# Side-chain substitutions in a minibinder against a fungal C2 domain-containing protein

The starting design is an 86-residue helical minibinder that rests its first two helices against the strands and loops of its target, a C2 domain-containing protein from Lipomycetaceae.

Target sequence: MAEINTASKMGAGGAGPEKLGVLIAIFIKGKNLPNRRKMGKQDPYCTARIAQNAQNTKTDKRGGQTPHWDHELRFDVYDTPDSQKMKVTVLDDNDARPELIGDALIDLKPAFERSSADGYDNWHPIMFKNKYAGEIFIEMTFYAKVRGRRPS

Starting binder sequence: GRAQKRALRPVRFQVRKARQMNENLERARRRRGRTPGEEAQDEALAAQIDQLSRAVYAEDHSIEEYQAFMRQAQALQQQVIRAAQQ

In silico complex, binder last:
Amino acid sequence: MAEINTASKMGAGGAGPEKLGVLIAIFIKGKNLPNRRKMGKQDPYCTARIAQNAQNTKTDKRGGQTPHWDHELRFDVYDTPDSQKMKVTVLDDNDARPELIGDALIDLKPAFERSSADGYDNWHPIMFKNKYAGEIFIEMTFYAKVRGRRPS
Amino acid sequence: GRAQKRALRPVRFQVRKARQMNENLERARRRRGRTPGEEAQDEALAAQIDQLSRAVYAEDHSIEEYQAFMRQAQALQQQVIRAAQQ
Repeated sequence: MAEINTASKMGAGGAGPEKLGVLIAIFIKGKNLPNRRKMGKQDPYCTARIAQNAQNTKTDKRGGQTPHWDHELRFDVYDTPDSQKMKVTVLDDNDARPELIGDALIDLKPAFERSSADGYDNWHPIMFKNKYAGEIFIEMTFYAKVRGRRPS
Repeated sequence: GRAQKRALRPVRFQVRKARQMNENLERARRRRGRTPGEEAQDEALAAQIDQLSRAVYAEDHSIEEYQAFMRQAQALQQQVIRAAQQ
């Protein structure tokens, strides 16, 4: 029978998704970024999104094709399908509006599977119109929620 | 190799600590209004911390070089502490 959800949407005490832990993602640097400006060096920064949480790194003014950010972002990770990947967009922070350099959809499973002592530190290719547009180096560490600990 | 990469993480932590300390000082100073001297000091410390971070990540280093970077990061932390006590 297809009519299964109307009453469950009205159920008392509906629980939100369970928090699995915290991901620390440190956006270190980029390499081989294309220069999309006609003149001068690009001012790159990254936007990262997990589920509904979007955050930005600082801008590396005049970082050009090899920017360096060394910028930590923190994400709460929940037991949902949309918490399994991180959308990264690299942008040039020019005067008028940010311009796309490239983007990637990064699988977070390797970071979740590694111990917090080891982490997952790797280069990730970014793409522009389905072509390679350089890489970004991200250091990721996942801190799983400990059973029995109070969140606050 | 692997040993050098594992030596990087403690250095990264100390550089990031220096950066966080300087950002906290800058924020506190901005809240009360900075003197031109304080503004210049905040910027100089931020630039030194950024230069160290760039050097740490510019290439693979020996373990001895990473240890030297760690000492530099700790020295910058002490400079931030002294600035905060002015």

From helix 1, the binder's Arg9, Arg12, Arg16 and Arg19 reach the target's acidic Asp121, Glu139, Glu72 and Asp70. From helix 2, Ser53, Arg54 and Tyr57 gather around the target's His68.

All structures and effects here come from computational modelling, and none is measured. Each step is made on, and compared with, the incumbent, the best design up to that point.

## The arginines of helix 1

Step 1 combines R12Y and R16T. The binder's Arg12 lies against the target's Glu139 in a salt bridge, while Arg16 rests on Ile26 and Glu72 and pairs with Asp70 and Glu72. Predicted affinity falls sharply, and the variant has no reliable placement on the target. Removing positive charge from an acidic surface is a plausible cause, though neither substitution can be blamed individually.

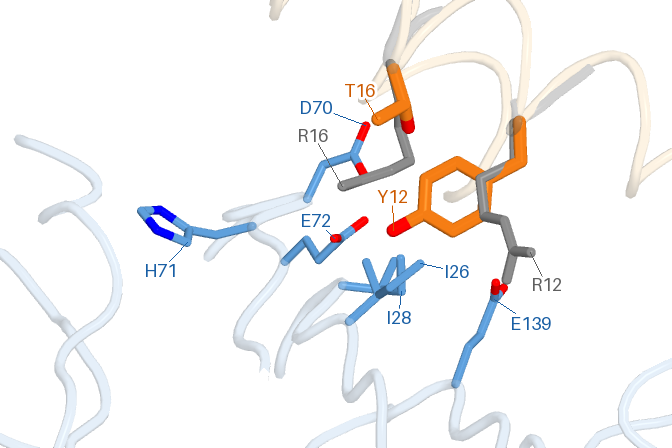
R12Y and R16T overlaid on the incumbent's pose near the target's Ile26, Asp70, Glu72 and Glu139, with old side chains gray, new ones orange and target residues blue. Each close-up shows one of several predicted models, with close polar atoms joined by dashes; a bond that most other predictions lack is treated as absent in the text.

Step 2 introduces R9Q and R19Y. Arg9 forms a salt bridge with the target's Asp121. Arg19, close to the target's like-charged Lys58, lies against Asp70, pairing with its carboxylate and hydrogen-bonding to its backbone. The variant comes out far behind in the prediction, with its position unresolved. Both replacements can donate hydrogen bonds, but neither supplies the charge that these aspartates probably favor.

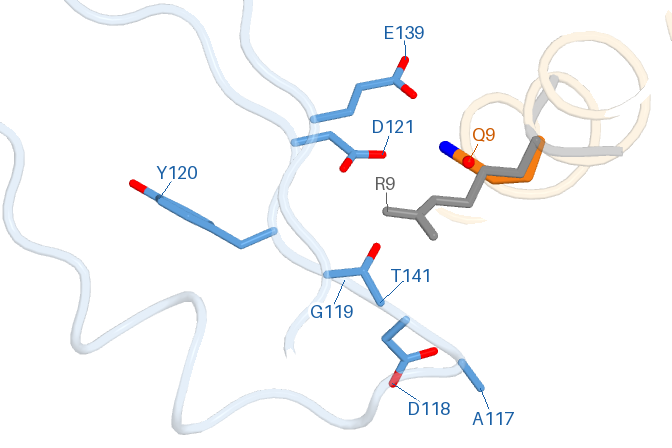
R9Q overlaid on the incumbent's pose near the target's Asp118, Asp121 and Thr141.

## Helix 2 beside His68 and Asp70

Step 3 makes S53E, replacing a serine that sits against the target's Asp70 and hydrogen-bonds to it and to His68. The substitution is predicted to impair binding severely, and no dependable complex emerges. Glutamate probably brings both bulk and a repelling charge to Asp70.

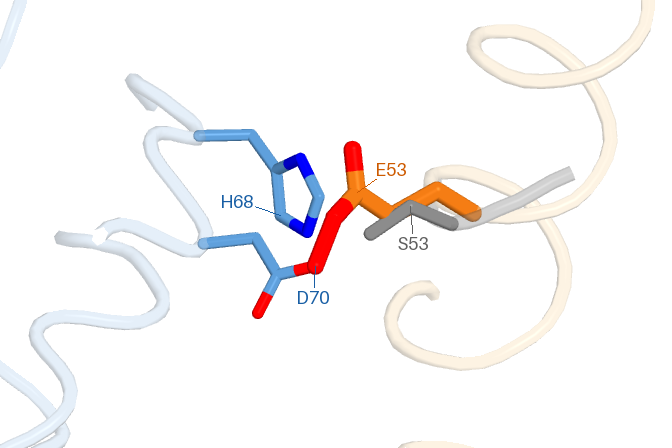
S53E with the target's His68 and Asp70.

Step 4 tries the shorter acid, S53D, in place of the same hydrogen-bonding serine. Predicted affinity again drops steeply, and the binding mode is uncertain. Since shortening the side chain does not help, the likely problem is what both acids share: a negative charge beside Asp70, and no hydroxyl to donate a hydrogen bond.

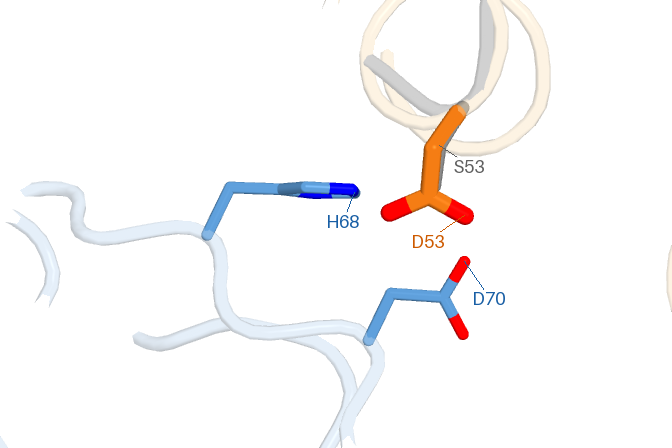
S53D overlaid on the incumbent's pose beside the target's His68 and Asp70.

## Along helix 1

Step 5 makes P10A, at a helix 1 proline with no consistent target contact. The variant comes out ahead in the prediction and becomes the incumbent. Ala10 makes no steady contact either, but the binder's Arg2 and Arg6 gain salt bridges with the target's Asp118. Meanwhile the binder's Lys5 approaches the like-charged target Arg114, and Arg19 loses its hydrogen bond to the Asp70 backbone. Proline lacks the amide hydrogen that a regular helix needs, so alanine may let the start of helix 1 settle against the Asp118 loop.

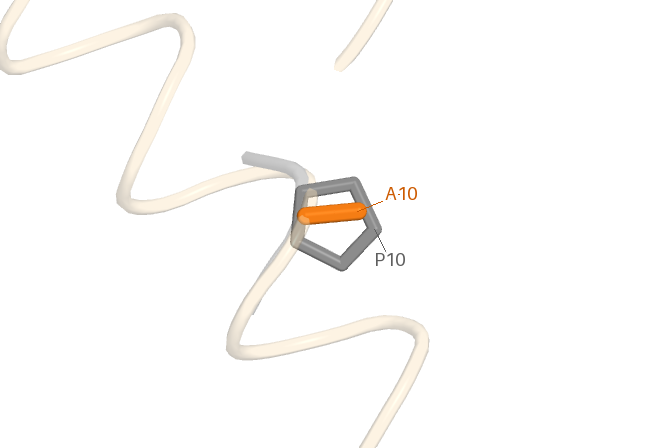
P10A, with no target residue close enough to be drawn.

Step 6 adds R12G and F69M. Arg12 still lies against the target's Glu139 in a salt bridge, while Phe69, in the binder's helix 3, has no regular contact with the target. The pair is predicted to boost binding greatly, and both substitutions join P10A in the incumbent.

Neither new residue touches the target consistently. Elsewhere, Lys5 leaves the vicinity of Arg114 and hydrogen-bonds to the backbone of the target's Gly119. Arg16 gives up its salt bridge with Glu72 and settles against Asp70, and Arg19 regains its bond to the Asp70 backbone. Losing a long side chain may let helix 1 seat better, or methionine may adjust the binder's own packing; their effects cannot be separated. The Glu139 salt bridge, at least, appears dispensable.

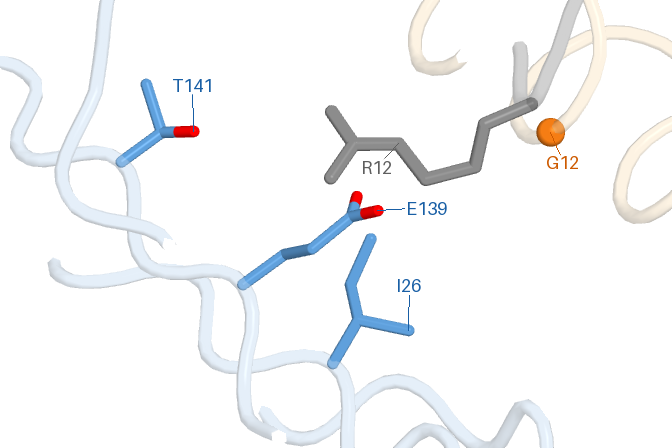
R12G with the target's Ile26, Glu139 and Thr141.

Step 7 makes R16H, where arginine now rests on the target's Ile26 and Asp70 and pairs with the latter. This is predicted to weaken binding drastically, leaving no trustworthy pose. Histidine is shorter and mostly neutral, so it probably cannot both cover Ile26 and complement Asp70. The same shortfall could account for step 1, which put threonine here.

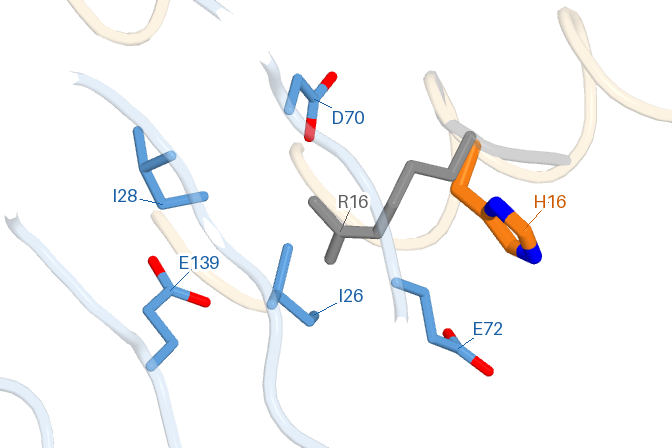
R16H overlaid on the incumbent's pose near the target's Ile26, Asp70 and Glu72.

In step 8, R6Q replaces an arginine paired with the target's Asp118. Predicted affinity is essentially unchanged, and the incumbent is retained. Gln6 only grazes Ala117 and Asp118. The lost salt bridge seems to add little, perhaps because the binder's Arg2 can serve the same aspartate.

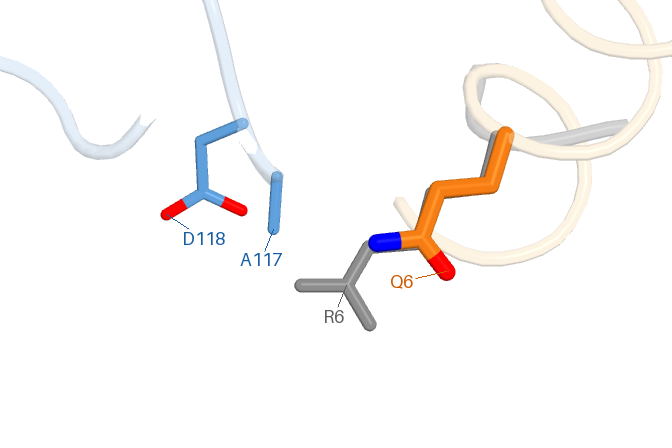
R6Q with the target's Ala117 and Asp118.

## Helix 2 across Asp60, His68 and Ile28

Step 9 makes R54F. Arg54 lies against the target's His68 and forms a salt bridge with Asp60. The variant falls far behind in the prediction and lacks a well-defined position on the target. Phenylalanine could in principle stack on histidine, but it offers nothing to Asp60, which suggests that packing alone is insufficient.

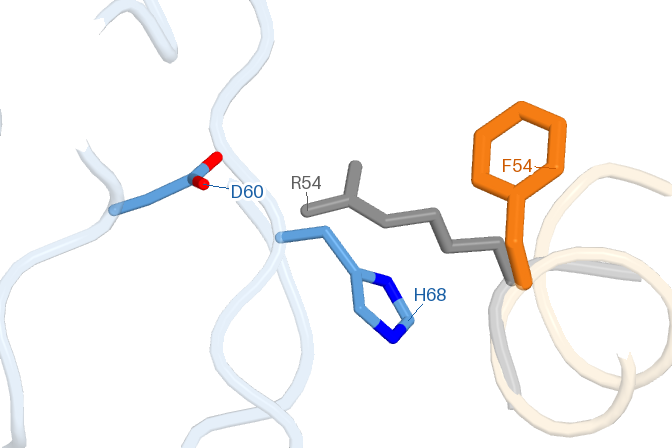
R54F overlaid on the incumbent's pose beside the target's Asp60 and His68.

Step 10 introduces Y57R. In the incumbent, Tyr57 sits against the target's Ile28 and His68, and its backbone hydrogen-bonds to Lys29. The change is predicted to diminish binding greatly, with no convincing docked arrangement. The backbone bond needs no particular side chain, so the loss probably reflects a flexible, charged group replacing a flat ring on a partly nonpolar patch.

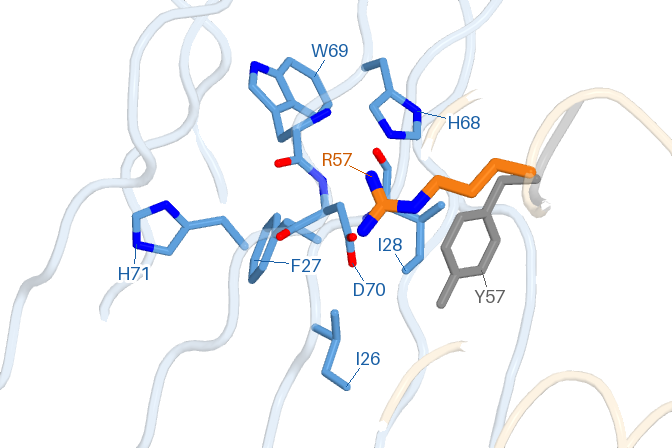
Y57R overlaid on the incumbent's pose near the target's Ile26, Ile28 and His68.

Step 11, R54S, puts a small polar residue in place of the arginine spanning the target's Asp60 and His68. Predicted affinity falls heavily, and the placement is again unreliable. Serine and phenylalanine differ widely in size and polarity yet fare alike, pointing to a need for arginine's charge and reach.

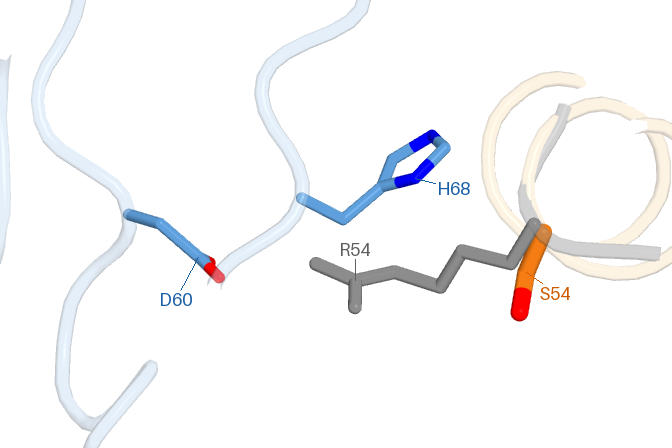
R54S overlaid on the incumbent's pose beside the target's Asp60 and His68.

## Both helices and the Asp118 loop

Step 12 pairs R16S with A58G. Arg16 covers the target's Ile26 and pairs with Asp70, while the binder's Ala58 only brushes the target's Lys29. Together they are predicted to impair binding severely, and the complex is poorly determined. Given step 7, losing Arg16 may be explanation enough, although glycine could also loosen helix 2.

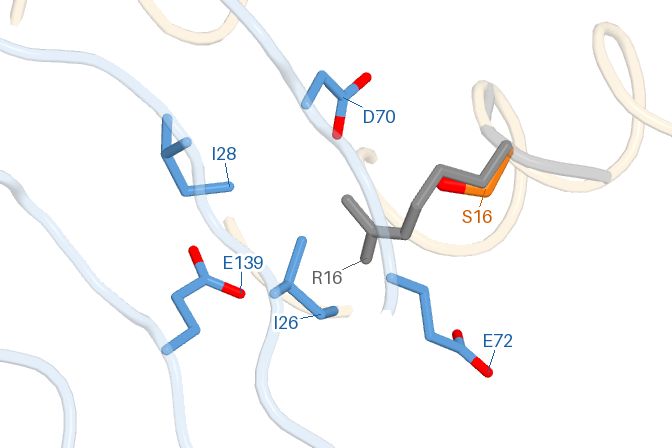
R16S overlaid on the incumbent's pose near the target's Ile26, Asp70 and Glu72.

Step 13 combines R9Y and R54N. In the incumbent, Arg9 pairs with the target's Asp121 and also hydrogen-bonds to Thr141 and the Met140 backbone; Arg54 engages Asp60 and His68. This variant comes out far behind in the prediction, without a credible pose. Replacing Arg54 alone is already very costly, so the result says little about tyrosine at position 9.

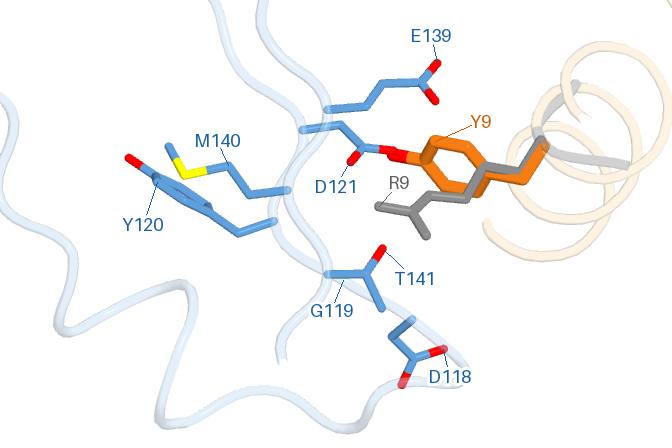
R9Y overlaid on the incumbent's pose near the target's Asp121, Met140 and Thr141.

Step 14 makes K5F and R19Q. Lys5 hydrogen-bonds to the backbone of the target's Asp118 and Gly119 and rests on Asp121. Arg19, near Lys58, holds both the side chain and backbone of Asp70. The combination is predicted to weaken binding greatly. Phe5 lies against Asp118 and Asp121 without the hydrogen bonds, and Gln19 makes only glancing contact with Lys58 and Asp70. Either loss of charged, polar contact could be responsible, and any relief of repulsion from Lys58 fails to compensate.

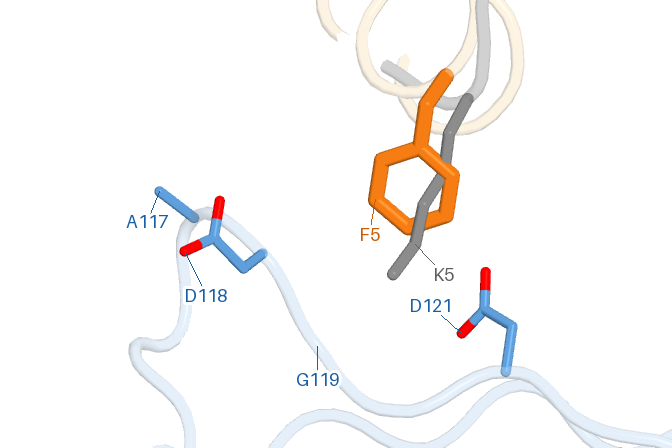
K5F with the target's Asp118, Gly119 and Asp121.

Step 15 tests R6K, keeping the charge of the arginine that pairs with the target's Asp118. Predicted affinity stays about level, and the incumbent stands. Lys6 forms no lasting contact, and Lys5 loses its hydrogen bond to the Gly119 backbone. As with glutamine, the salt bridge disappears at little apparent cost, suggesting that position 6 is peripheral.

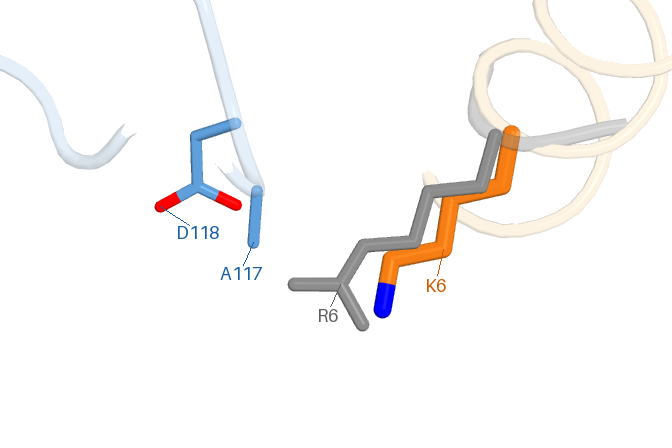
R6K with the target's Ala117 and Asp118.

Step 16 introduces R16Y and R54Y, replacing the arginines that engage the target's Ile26 and Asp70, and Asp60 and His68, respectively. Predicted affinity drops sharply, and no reliable binding mode is found. Tyrosine offers packing surface but no positive charge, so the likely cause matches that inferred for the single substitutions at these positions.

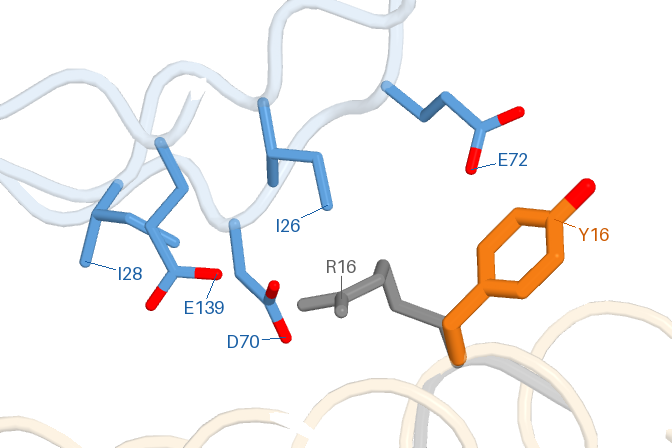
R16Y overlaid on the incumbent's pose near the target's Ile26, Asp70 and Glu72.

## The interface as a whole

The best design is the incumbent from step 6, carrying P10A, R12G and F69M. It comes out far ahead of the start in the prediction, and its interface is modelled with confidence.

Final binder sequence: GRAQKRALRAVGFQVRKARQMNENLERARRRRGRTPGEEAQDEALAAQIDQLSRAVYAEDHSIEEYQAMMRQAQALQQQVIRAAQQ

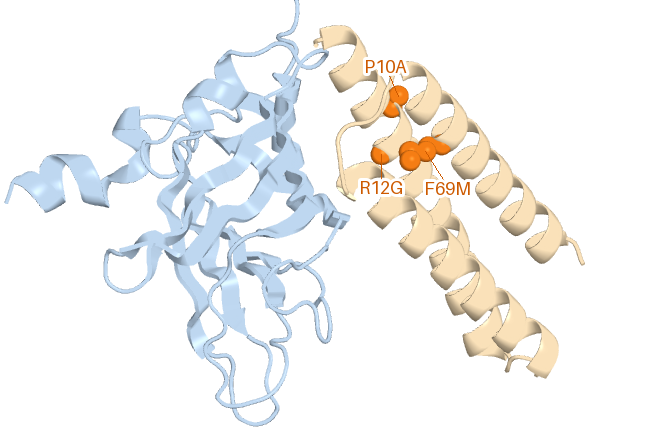
The final complex, with the target pale blue, the binder pale orange and side chains that differ from the start shown as orange spheres.

The predictions favor a binder that meets this target's aspartates with positive charge and covers the adjacent nonpolar surface. The clearest preferences are for arginine at binder position 16, across the target's Ile26 and Asp70, and at 54, across Asp60 and His68. They also favor a small hydrogen-bonding serine at 53, beside Asp70, and tyrosine's ring at 57, over Ile28 and His68. Binder Lys5, Arg9 and Arg19 seem worth keeping, although each is replaced only alongside another substitution. Position 6 tolerates glutamine or lysine.

Away from direct contact, the predictions favor alanine over proline at 10, and glycine at 12 together with methionine at 69. They disfavor an acid at 53, arginine at 57, and every uncharged replacement tried at 16 or 54.